Researcher: The target is the small ribosomal subunit protein uS17 from Gammaproteobacteria.
Target sequence: MGDVKRTMTGSVISLSGDKSRVALIQRTVKHKLVGKIMKRSSKIRFHDEQNSSKLGDKVKIKETRPISKTKSWELVEIVQSAKGDVS
Starting nanobody, numbered sequentially along the chain, and our first reference: QVQLQESGGGLVQAGGSLRLSCAASGNTDDALIHGWYRQAPGKEREFVAGISRGGELDYADSVKGRFTISRDNAKNTVYLQMNSLKPEDTAVYYCAVAFEDYYSETGLRYYWGQGTQVTVSS

A model of the two together, with the target as the first chain:
Amino acid sequence: MGDVKRTMTGSVISLSGDKSRVALIQRTVKHKLVGKIMKRSSKIRFHDEQNSSKLGDKVKIKETRPISKTKSWELVEIVQSAKGDVS
Amino acid sequence: QVQLQESGGGLVQAGGSLRLSCAASGNTDDALIHGWYRQAPGKEREFVAGISRGGELDYADSVKGRFTISRDNAKNTVYLQMNSLKPEDTAVYYCAVAFEDYYSETGLRYYWGQGTQVTVSS
């Protein structure tokens, strides 16, 4: 069996062609010089074979080839359809 | 701060058409998504159509080929042209814009309009 693949959760914010989406991933980093907790975001392109995710969807993505090749990501599941907060 | 006002809803026969408008006040230049959502009674709000910041269009599978989203930047207005309407399209339609928000769980902060009712009779 292979290793557990790294997964991330983020929101779809753009399309990058057929079967390809871009997710916004929020992360927390500690700034060593300032010493405080900082939030950063990254944009990660992922493969969506069925074109099933939509703008604003919360998606879970996983690494596809973590050991021998350049890393890439693919859709695992749509965690929450784009509903946004109702405020 | 952004405020959104929907218009164009109403009662229409199945097979008919409606055009919804969403006028935005305030600065939406940094919005990541302009979108339309809908909510039928007793159901969860669902995505209908959206425009990414880069102008890419996306649609729910149930409306592809029937609905068209477009944007008029001079009027700061987003439109939803709804053709070939079906009774299952009956819902309150909400306009939304989403901005990046580093503190939200999803990374997005949504601003919503008040909604406009669309009723499609058979």
Every structure and binding effect discussed here is a computed estimate, not a measurement, and would need testing at the bench.
The first mutant has Ile33 to Asp in CDR1, plus Glu100 to Gln, Asp101 to Tyr and Gly107 to Ser in CDR3. How does it compare?

Modeller: The predicted effect is strongly negative, and the reference stays. In the reference, Ile33 rests against the target's Leu55, Glu100 touches Leu24 and hydrogen-bonds to Ser41, and Asp101 and Gly107 lie near Gln26. The mutant's pose can't be trusted, so no new contacts can be read. Putting a charged Asp against greasy Leu55 may contribute, but four replacements came together and none can be blamed alone.

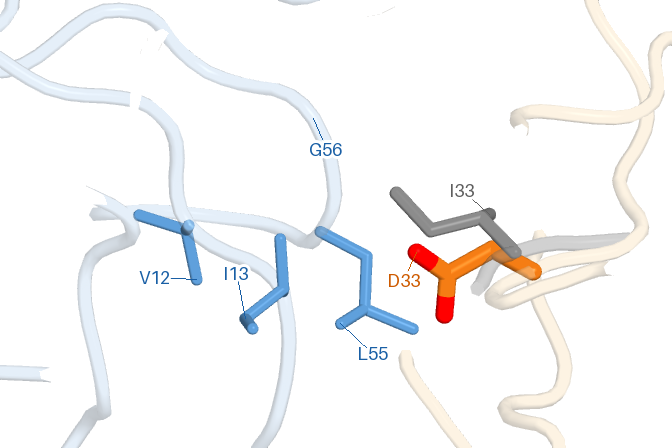
Ile33 to Asp, old side chain gray and new one orange, laid onto the reference's pose beside the target's Val12, Ile13, Leu55 and Gly56 in blue. Dashes in these pictures mark polar contacts in a single prediction; the description keeps to bonds found in a majority of the models.

Researcher: What about Ile33 to Gln in CDR1 with Glu56 to Trp in CDR2?

Modeller: Negative, though less severely, so the reference is kept. Here the pose is readable, but shifted. Gln33 still touches the target's Leu55. Glu56 loses its side-chain hydrogen bond to the backbone of Leu15, and Trp56 spreads over Leu15, Gly17 and Asp18. The binder's Asp58 and Glu100 gain salt bridges with the target's Lys54 and Lys43, and Leu108 reaches Ile13. Against that, Tyr37 leaves Ala82, Phe47 leaves Leu55 and Ser52 leaves Ser14. Trp is much bulkier than Glu, which may be why the binder moves; the new salt bridges evidently don't make up for it.

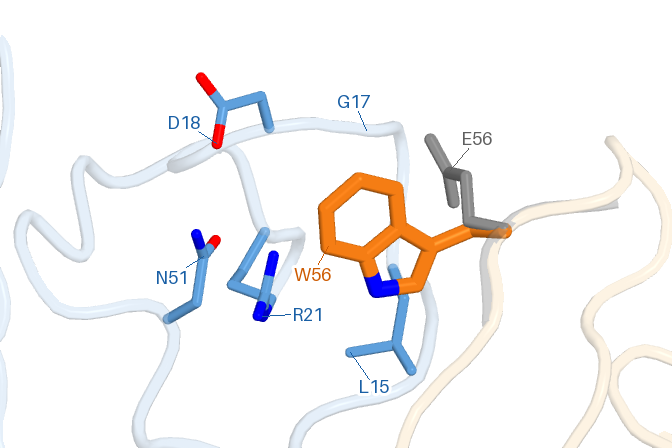
Glu56 to Trp, with the old binder laid onto the new pose, near the target's Leu15, Gly17, Asp18, Arg21 and Asn51.

Researcher: Next, Asp58 to Glu in CDR2, with Asp101 to Leu, Glu105 to Tyr and Tyr110 to Ser in CDR3.

Modeller: This mutant has a strongly negative predicted effect and is dropped. Asp58 sits among the target's Leu15, Lys54 and Leu55, its side chain hydrogen-bonding to the backbone of Leu55. Tyr110 covers Gly84, while Asp101 and Glu105 only graze Gln26 and Lys58. None of the replacements has a reliable modelled position. Ser is far smaller than Tyr and lacks its aromatic ring, so cover over Gly84 is probably lost, though the other three may matter as much.

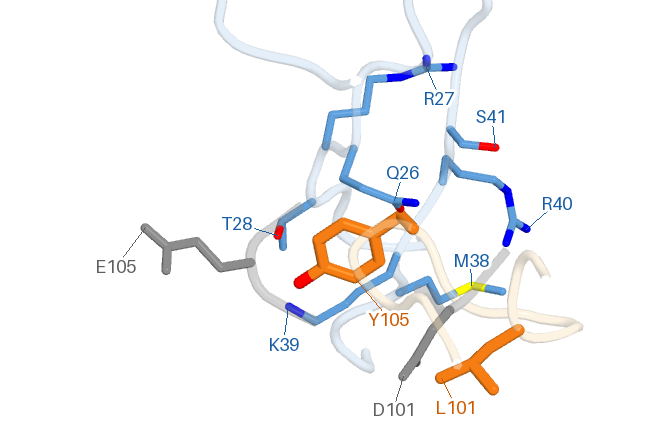
Glu105 to Tyr and Asp101 to Leu, laid onto the reference's pose around the target's Gln26, Arg27, Thr28, Met38, Lys39, Arg40 and Ser41.

Researcher: Now only two: Ile33 to Leu in CDR1 and Asp58 to Gly in CDR2.

Modeller: Strongly negative again, with the reference unchanged. Ile33 to Leu is a mild swap between greasy side chains facing the target's Leu55. Asp58 to Gly is more drastic: it removes the side chain that hydrogen-bonds to Leu55's backbone and touches Leu15 and Lys54. That loss is the likelier cause, but the pair was not separated and the pose is unreliable.

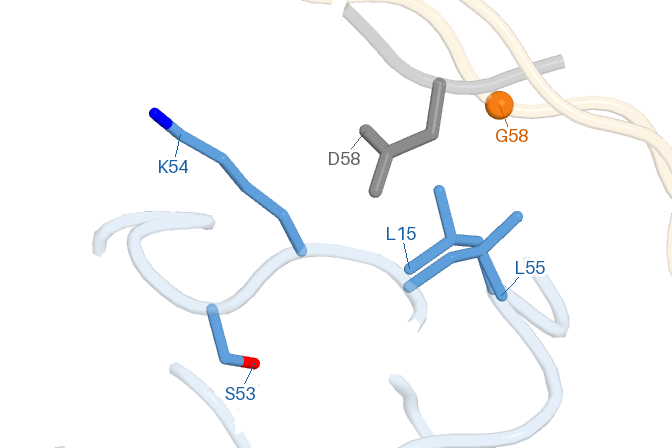
Asp58 to Gly, beside the target's Leu15, Ser53, Lys54 and Leu55.

Researcher: Does CDR3 tolerate Asp101 to Glu together with Leu108 to Trp?

Modeller: Not according to the model: the predicted effect is strongly negative, and the reference holds. Asp101 has only a marginal contact with the target's Gln26, and Glu keeps its negative charge. Leu108 lies against Ser11, where Trp is much larger and may not fit. With no dependable pose, that remains a guess.

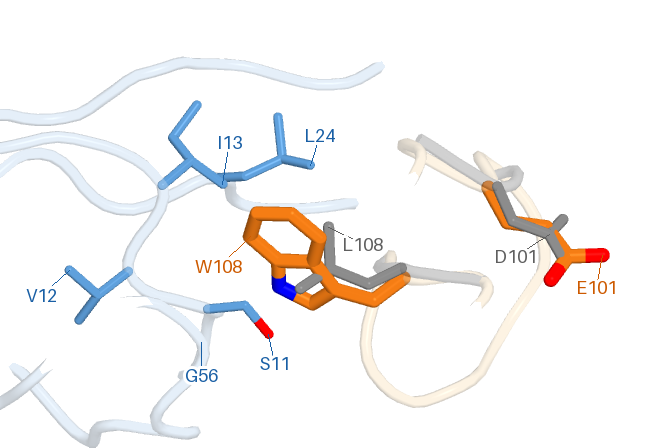
Leu108 to Trp and Asp101 to Glu, laid onto the reference's pose near the target's Ser11, Val12, Ile13, Leu24 and Gly56.

Researcher: Two CDR2 positions next: Gly50 to Phe and Tyr59 to Phe.

Modeller: The mutant is rejected, with a strongly negative predicted effect. Gly50 comes just within reach of the target's Leu55, and Phe adds a large ring where there was no side chain, so crowding is plausible. Tyr59 hydrogen-bonds to Lys54 through its backbone, which a side-chain change does not directly remove. The known contacts therefore give no clear case against Phe59, and no trustworthy pose settles it.

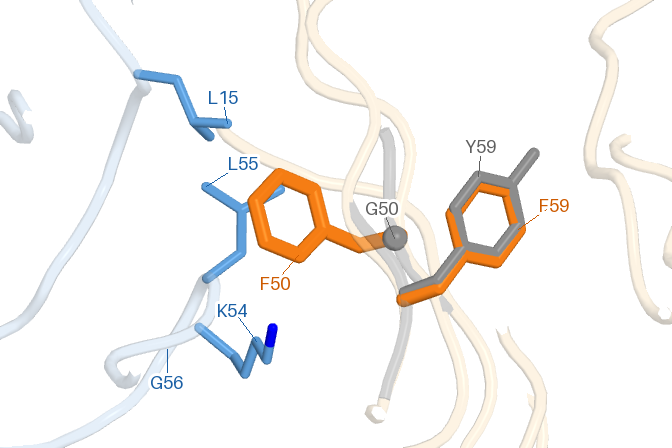
Gly50 to Phe and Tyr59 to Phe, laid onto the reference's pose by the target's Leu15, Lys54, Leu55 and Gly56.

Researcher: Consider Leu32 to Pro in CDR1 with Tyr102 to Leu in CDR3.

Modeller: The predicted effect is positive, so this mutant becomes the reference, carrying Pro32 and Leu102. Leu32 only skimmed the target's Ile13 and Leu24; Pro32 sits squarely against Ile13. Tyr102 had lain on Gln26 and Lys39. Leu102 now touches Lys39 and Arg40, and its backbone hydrogen-bonds to Gln26. The backbones of Ser104 and Gly107 also bond to Gln26, and Glu100 forms a salt bridge with Lys43. Leu's smaller side chain may let CDR3 settle closer to the target, but the two replacements' shares can't be separated.

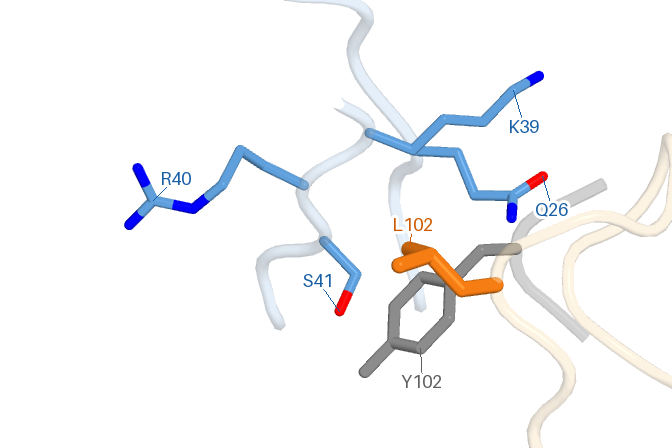
Tyr102 to Leu, near the target's Gln26, Lys39, Arg40 and Ser41.

Researcher: On that new reference, try Tyr59 to Glu in CDR2 with Tyr103 to Trp, Arg109 to Thr and Tyr110 to Gly in CDR3.

Modeller: Strongly negative, so Pro32 and Leu102 remain the only changes carried. Tyr59 offers its backbone to the target's Lys54, Tyr103 covers Lys39 and Tyr110 covers Gly84; Arg109 has no steady contact. Gly110 has no side chain to cover Gly84, one likely weakness among four replacements. The new arrangement can't be modelled with confidence.

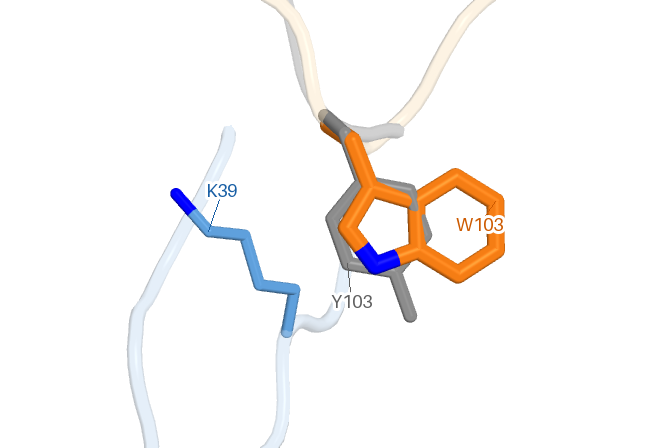
Tyr103 to Trp, laid onto the reference's pose next to the target's Lys39.

Researcher: And Glu56 to Ile and Asp58 to Arg in CDR2, with Glu100 to Ile and Gly107 to Val in CDR3?

Modeller: A strongly negative predicted effect, and no change of reference. Glu56 touches the target's Leu15, and Asp58 keeps its bond to Leu55's backbone. Glu100 pairs with Lys43, while Gly107 bonds to Gln26 through its backbone. Uncharged Ile100 cannot form that salt bridge, which probably hurts, but the model gives no firm pose and no way to divide the blame.

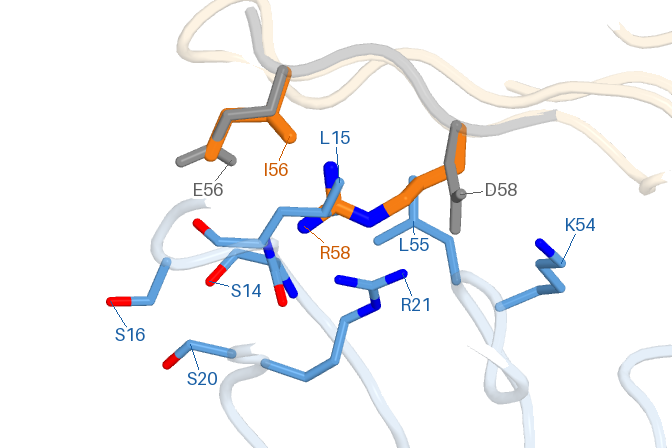
Asp58 to Arg and Glu56 to Ile, laid onto the reference's pose around the target's Ser14, Leu15, Ser16, Ser20, Arg21, Lys54 and Leu55.

Researcher: The next mutant returns Pro32 to Leu in CDR1 and adds Ser52 to Ala in CDR2, with Asp101 to Ser and Tyr110 to Trp in CDR3.

Modeller: Positive, and all four are carried forward into a new reference with Leu32, Ala52, Ser101, Leu102 and Trp110. Leu32 returns to a light touch on the target's Ile13 and Leu24. Ala52 keeps Ser52's contacts with Ser14 and Leu55, and Ser101 keeps the backbone hydrogen bond to Gln26. The visible change is at 110: Tyr covered Gly84, whereas Trp lies on Gly56 and Ala82. Glu100 trades its salt bridge with Lys43 for a hydrogen bond to Ser41, while Leu102 leaves Arg40 and Tyr103 leaves Lys39. Trp's larger aromatic surface may outweigh those losses, though the gain belongs to the set.

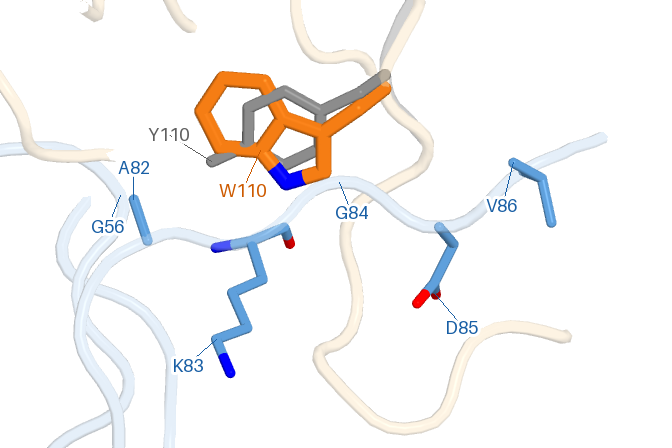
Tyr110 to Trp, near the target's Gly56, Ala82, Lys83, Gly84, Asp85 and Val86.

Researcher: From there, Ala52 to Val and Asp58 to Arg, both in CDR2.

Modeller: The predicted effect is strongly negative; the reference stands. Ala52 nestles against the target's Ser14 and Leu55, where Val is somewhat bulkier. Asp58 lies beside Lys54, so Arg would set positive charge against positive charge. That repulsion is a reasonable suspect, but the two were changed together and the pose is not dependable.

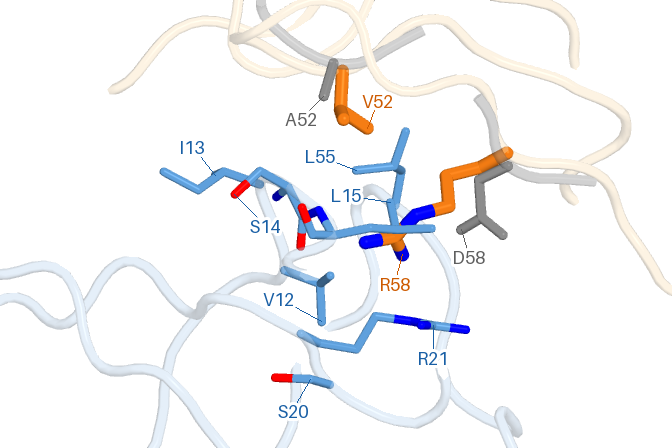
Asp58 to Arg and Ala52 to Val, laid onto the reference's pose by the target's Val12, Ile13, Ser14, Leu15, Ser20, Arg21 and Leu55.

Researcher: What if Ile33 goes to Leu in CDR1, Ala52 to Met and Glu56 to Ile in CDR2, and Glu100 to Lys in CDR3?

Modeller: Strongly negative, and the mutant is set aside. Ile33 and Ala52 both meet the target's Leu55, Ala52 also meets Ser14, and Glu56 meets Leu15. Glu100 touches Leu24 and hydrogen-bonds to Ser41. Lys100 reverses the charge in a region that includes the target's Lys43, so repulsion is possible. Without a credible pose, the other three remain equally open to suspicion.

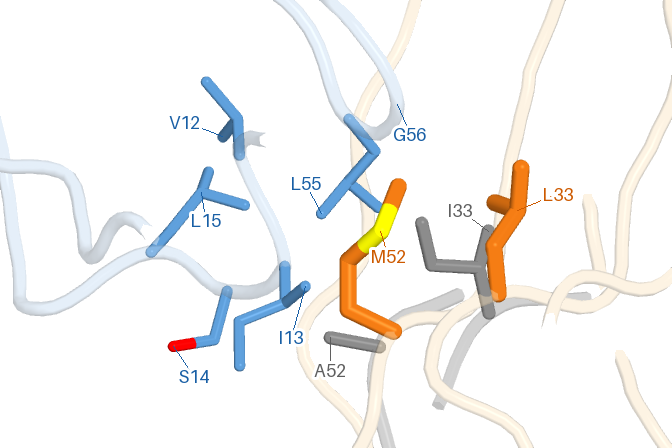
Ala52 to Met and Ile33 to Leu, laid onto the reference's pose near the target's Val12, Ile13, Ser14, Leu15, Leu55 and Gly56.

Researcher: Then Ala52 to Thr and Asp58 to Lys in CDR2, with Gly107 to Met and Trp110 to Lys in CDR3.

Modeller: Another strongly negative prediction, leaving the reference as it was. Ala52 and Asp58 hold their places around the target's Ser14, Leu15, Lys54 and Leu55; Gly107 passes close to Leu24 and Gln26; Trp110 covers Gly56 and Ala82. Lys58 would bring a second positive charge up to Lys54, a likely problem. The mutant has no settled pose to show which replacement matters most.

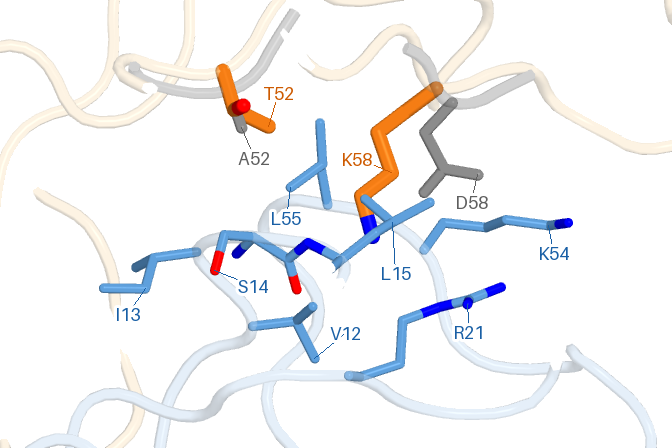
Asp58 to Lys and Ala52 to Thr, laid onto the reference's pose around the target's Val12, Ile13, Ser14, Leu15, Arg21, Lys54 and Leu55.

Researcher: Four in CDR3: Glu100 to Tyr, Ser101 to Thr, Gly107 to Gln and Leu108 to Asp.

Modeller: The reference survives this one too, as the predicted effect is strongly negative. Glu100 serves the target's Leu24 and Ser41, Ser101's backbone bonds to Gln26, Gly107 skirts Leu24 and Gln26, and Leu108 covers Ser11. Asp108 swaps a greasy side chain for a charged one, which may cost that last contact. Thr101 is a modest change, yet nothing here clears or convicts it.

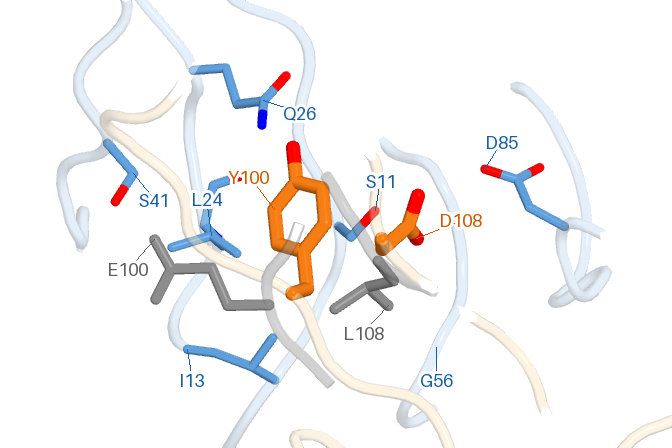
Glu100 to Tyr and Leu108 to Asp, laid onto the reference's pose by the target's Ser11, Ile13, Leu24, Gln26, Ser41, Gly56 and Asp85.

Researcher: Next, Gly50 to Leu and Tyr59 to Asp in CDR2, with Leu102 to Gln and Thr106 to Arg in CDR3.

Modeller: Strongly negative, with nothing carried forward. Gly50 sits close to the target's Leu55, Tyr59's backbone bonds to Lys54, Leu102 lies on Lys39, and Thr106's backbone bonds to Ser11. Arg106 is much larger than Thr and adds a positive charge, which may disturb the loop there. Again the pose is too uncertain to rank the four.

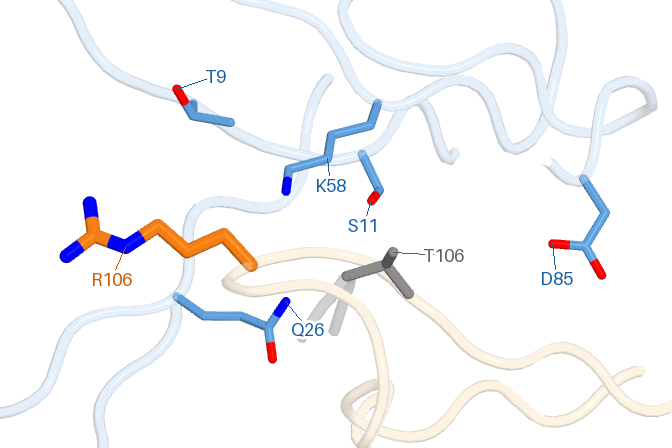
Thr106 to Arg, near the target's Thr9, Ser11, Gln26, Lys58 and Asp85.

Researcher: And Leu57 to Phe and Tyr59 to Trp in CDR2, with Glu100 to His and Leu108 to Gly in CDR3?

Modeller: The predicted effect is strongly negative, so the reference is retained. Leu57 makes slight contact with the target's Leu15, Tyr59 keeps its backbone bond to Lys54, and Glu100 engages Leu24 and Ser41. Leu108 covers Ser11, and Gly108 has no side chain to do so, a probable loss. The combined mutant yields no reliable pose, so the shares stay unknown.

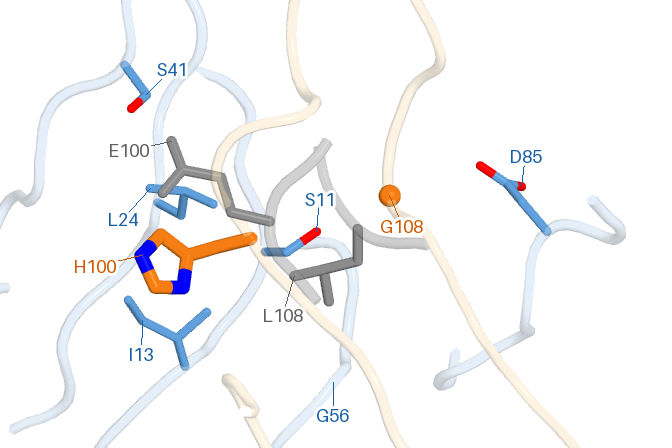
Glu100 to His and Leu108 to Gly, laid onto the reference's pose near the target's Ser11, Ile13, Leu24, Ser41, Gly56 and Asp85.

Researcher: Which design stands at the end?

Modeller: The reference with Ala52, Ser101, Leu102 and Trp110; position 32 is back to its original Leu. Its predicted effect relative to the starting nanobody is strongly positive, with moderate confidence in the modelled interface.
Final sequence: QVQLQESGGGLVQAGGSLRLSCAASGNTDDALIHGWYRQAPGKEREFVAGIARGGELDYADSVKGRFTISRDNAKNTVYLQMNSLKPEDTAVYYCAVAFESLYSETGLRWYWGQGTQVTVSS

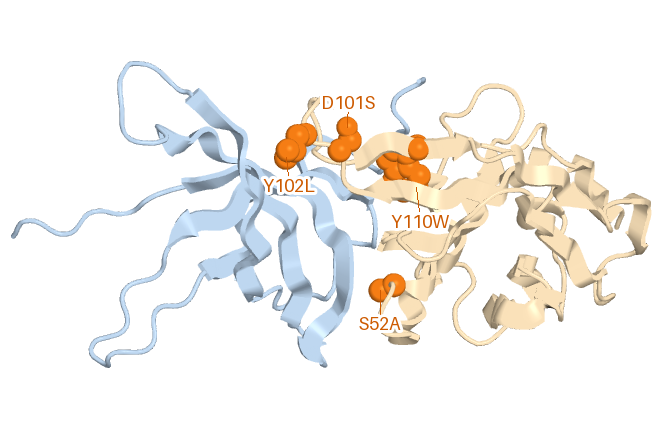
The whole final complex, target pale blue and binder pale orange, with orange spheres marking the side chains at 52, 101, 102 and 110 that differ from the start.

Researcher: What does this target want from a binder?

Modeller: The predictions favor a greasy patch around the target's Leu55, ringed by well-placed acids. On the binder, Ile33, Phe47 and a small Ala52 meet Leu55; Val, Met and Thr at 52 appear only in failed combinations. Asp58 looks most worth keeping: Glu, Gly, Lys and Arg all occur in strongly negative mutants, as expected if both its charge and its size matter. Asp61 adds a salt bridge with the target's Lys54, and Glu105 one with Lys58.

In CDR3, keep Glu100 facing Leu24 and Ser41; no uncharged or basic replacement there succeeds. Ser101 and Leu102 suit the stretch by Gln26 and Lys39, and a mid-sized greasy Leu108 suits Ser11. At 110, a broad aromatic is favored, with Trp over Gly56 and Ala82, while Ser, Gly and Lys fail in company. Framework Tyr37 and Trp112 cover the target's loop at Ala82 to Gly84, but were never varied.

Avoid positive charge near the target's lysines, and be wary of bulk at Gly50 and Gly107. Leave Tyr59 alone too, although its backbone contact doesn't explain why. Most of these replacements were tested in groups, so single changes at 58, 100 and 110 would teach the most.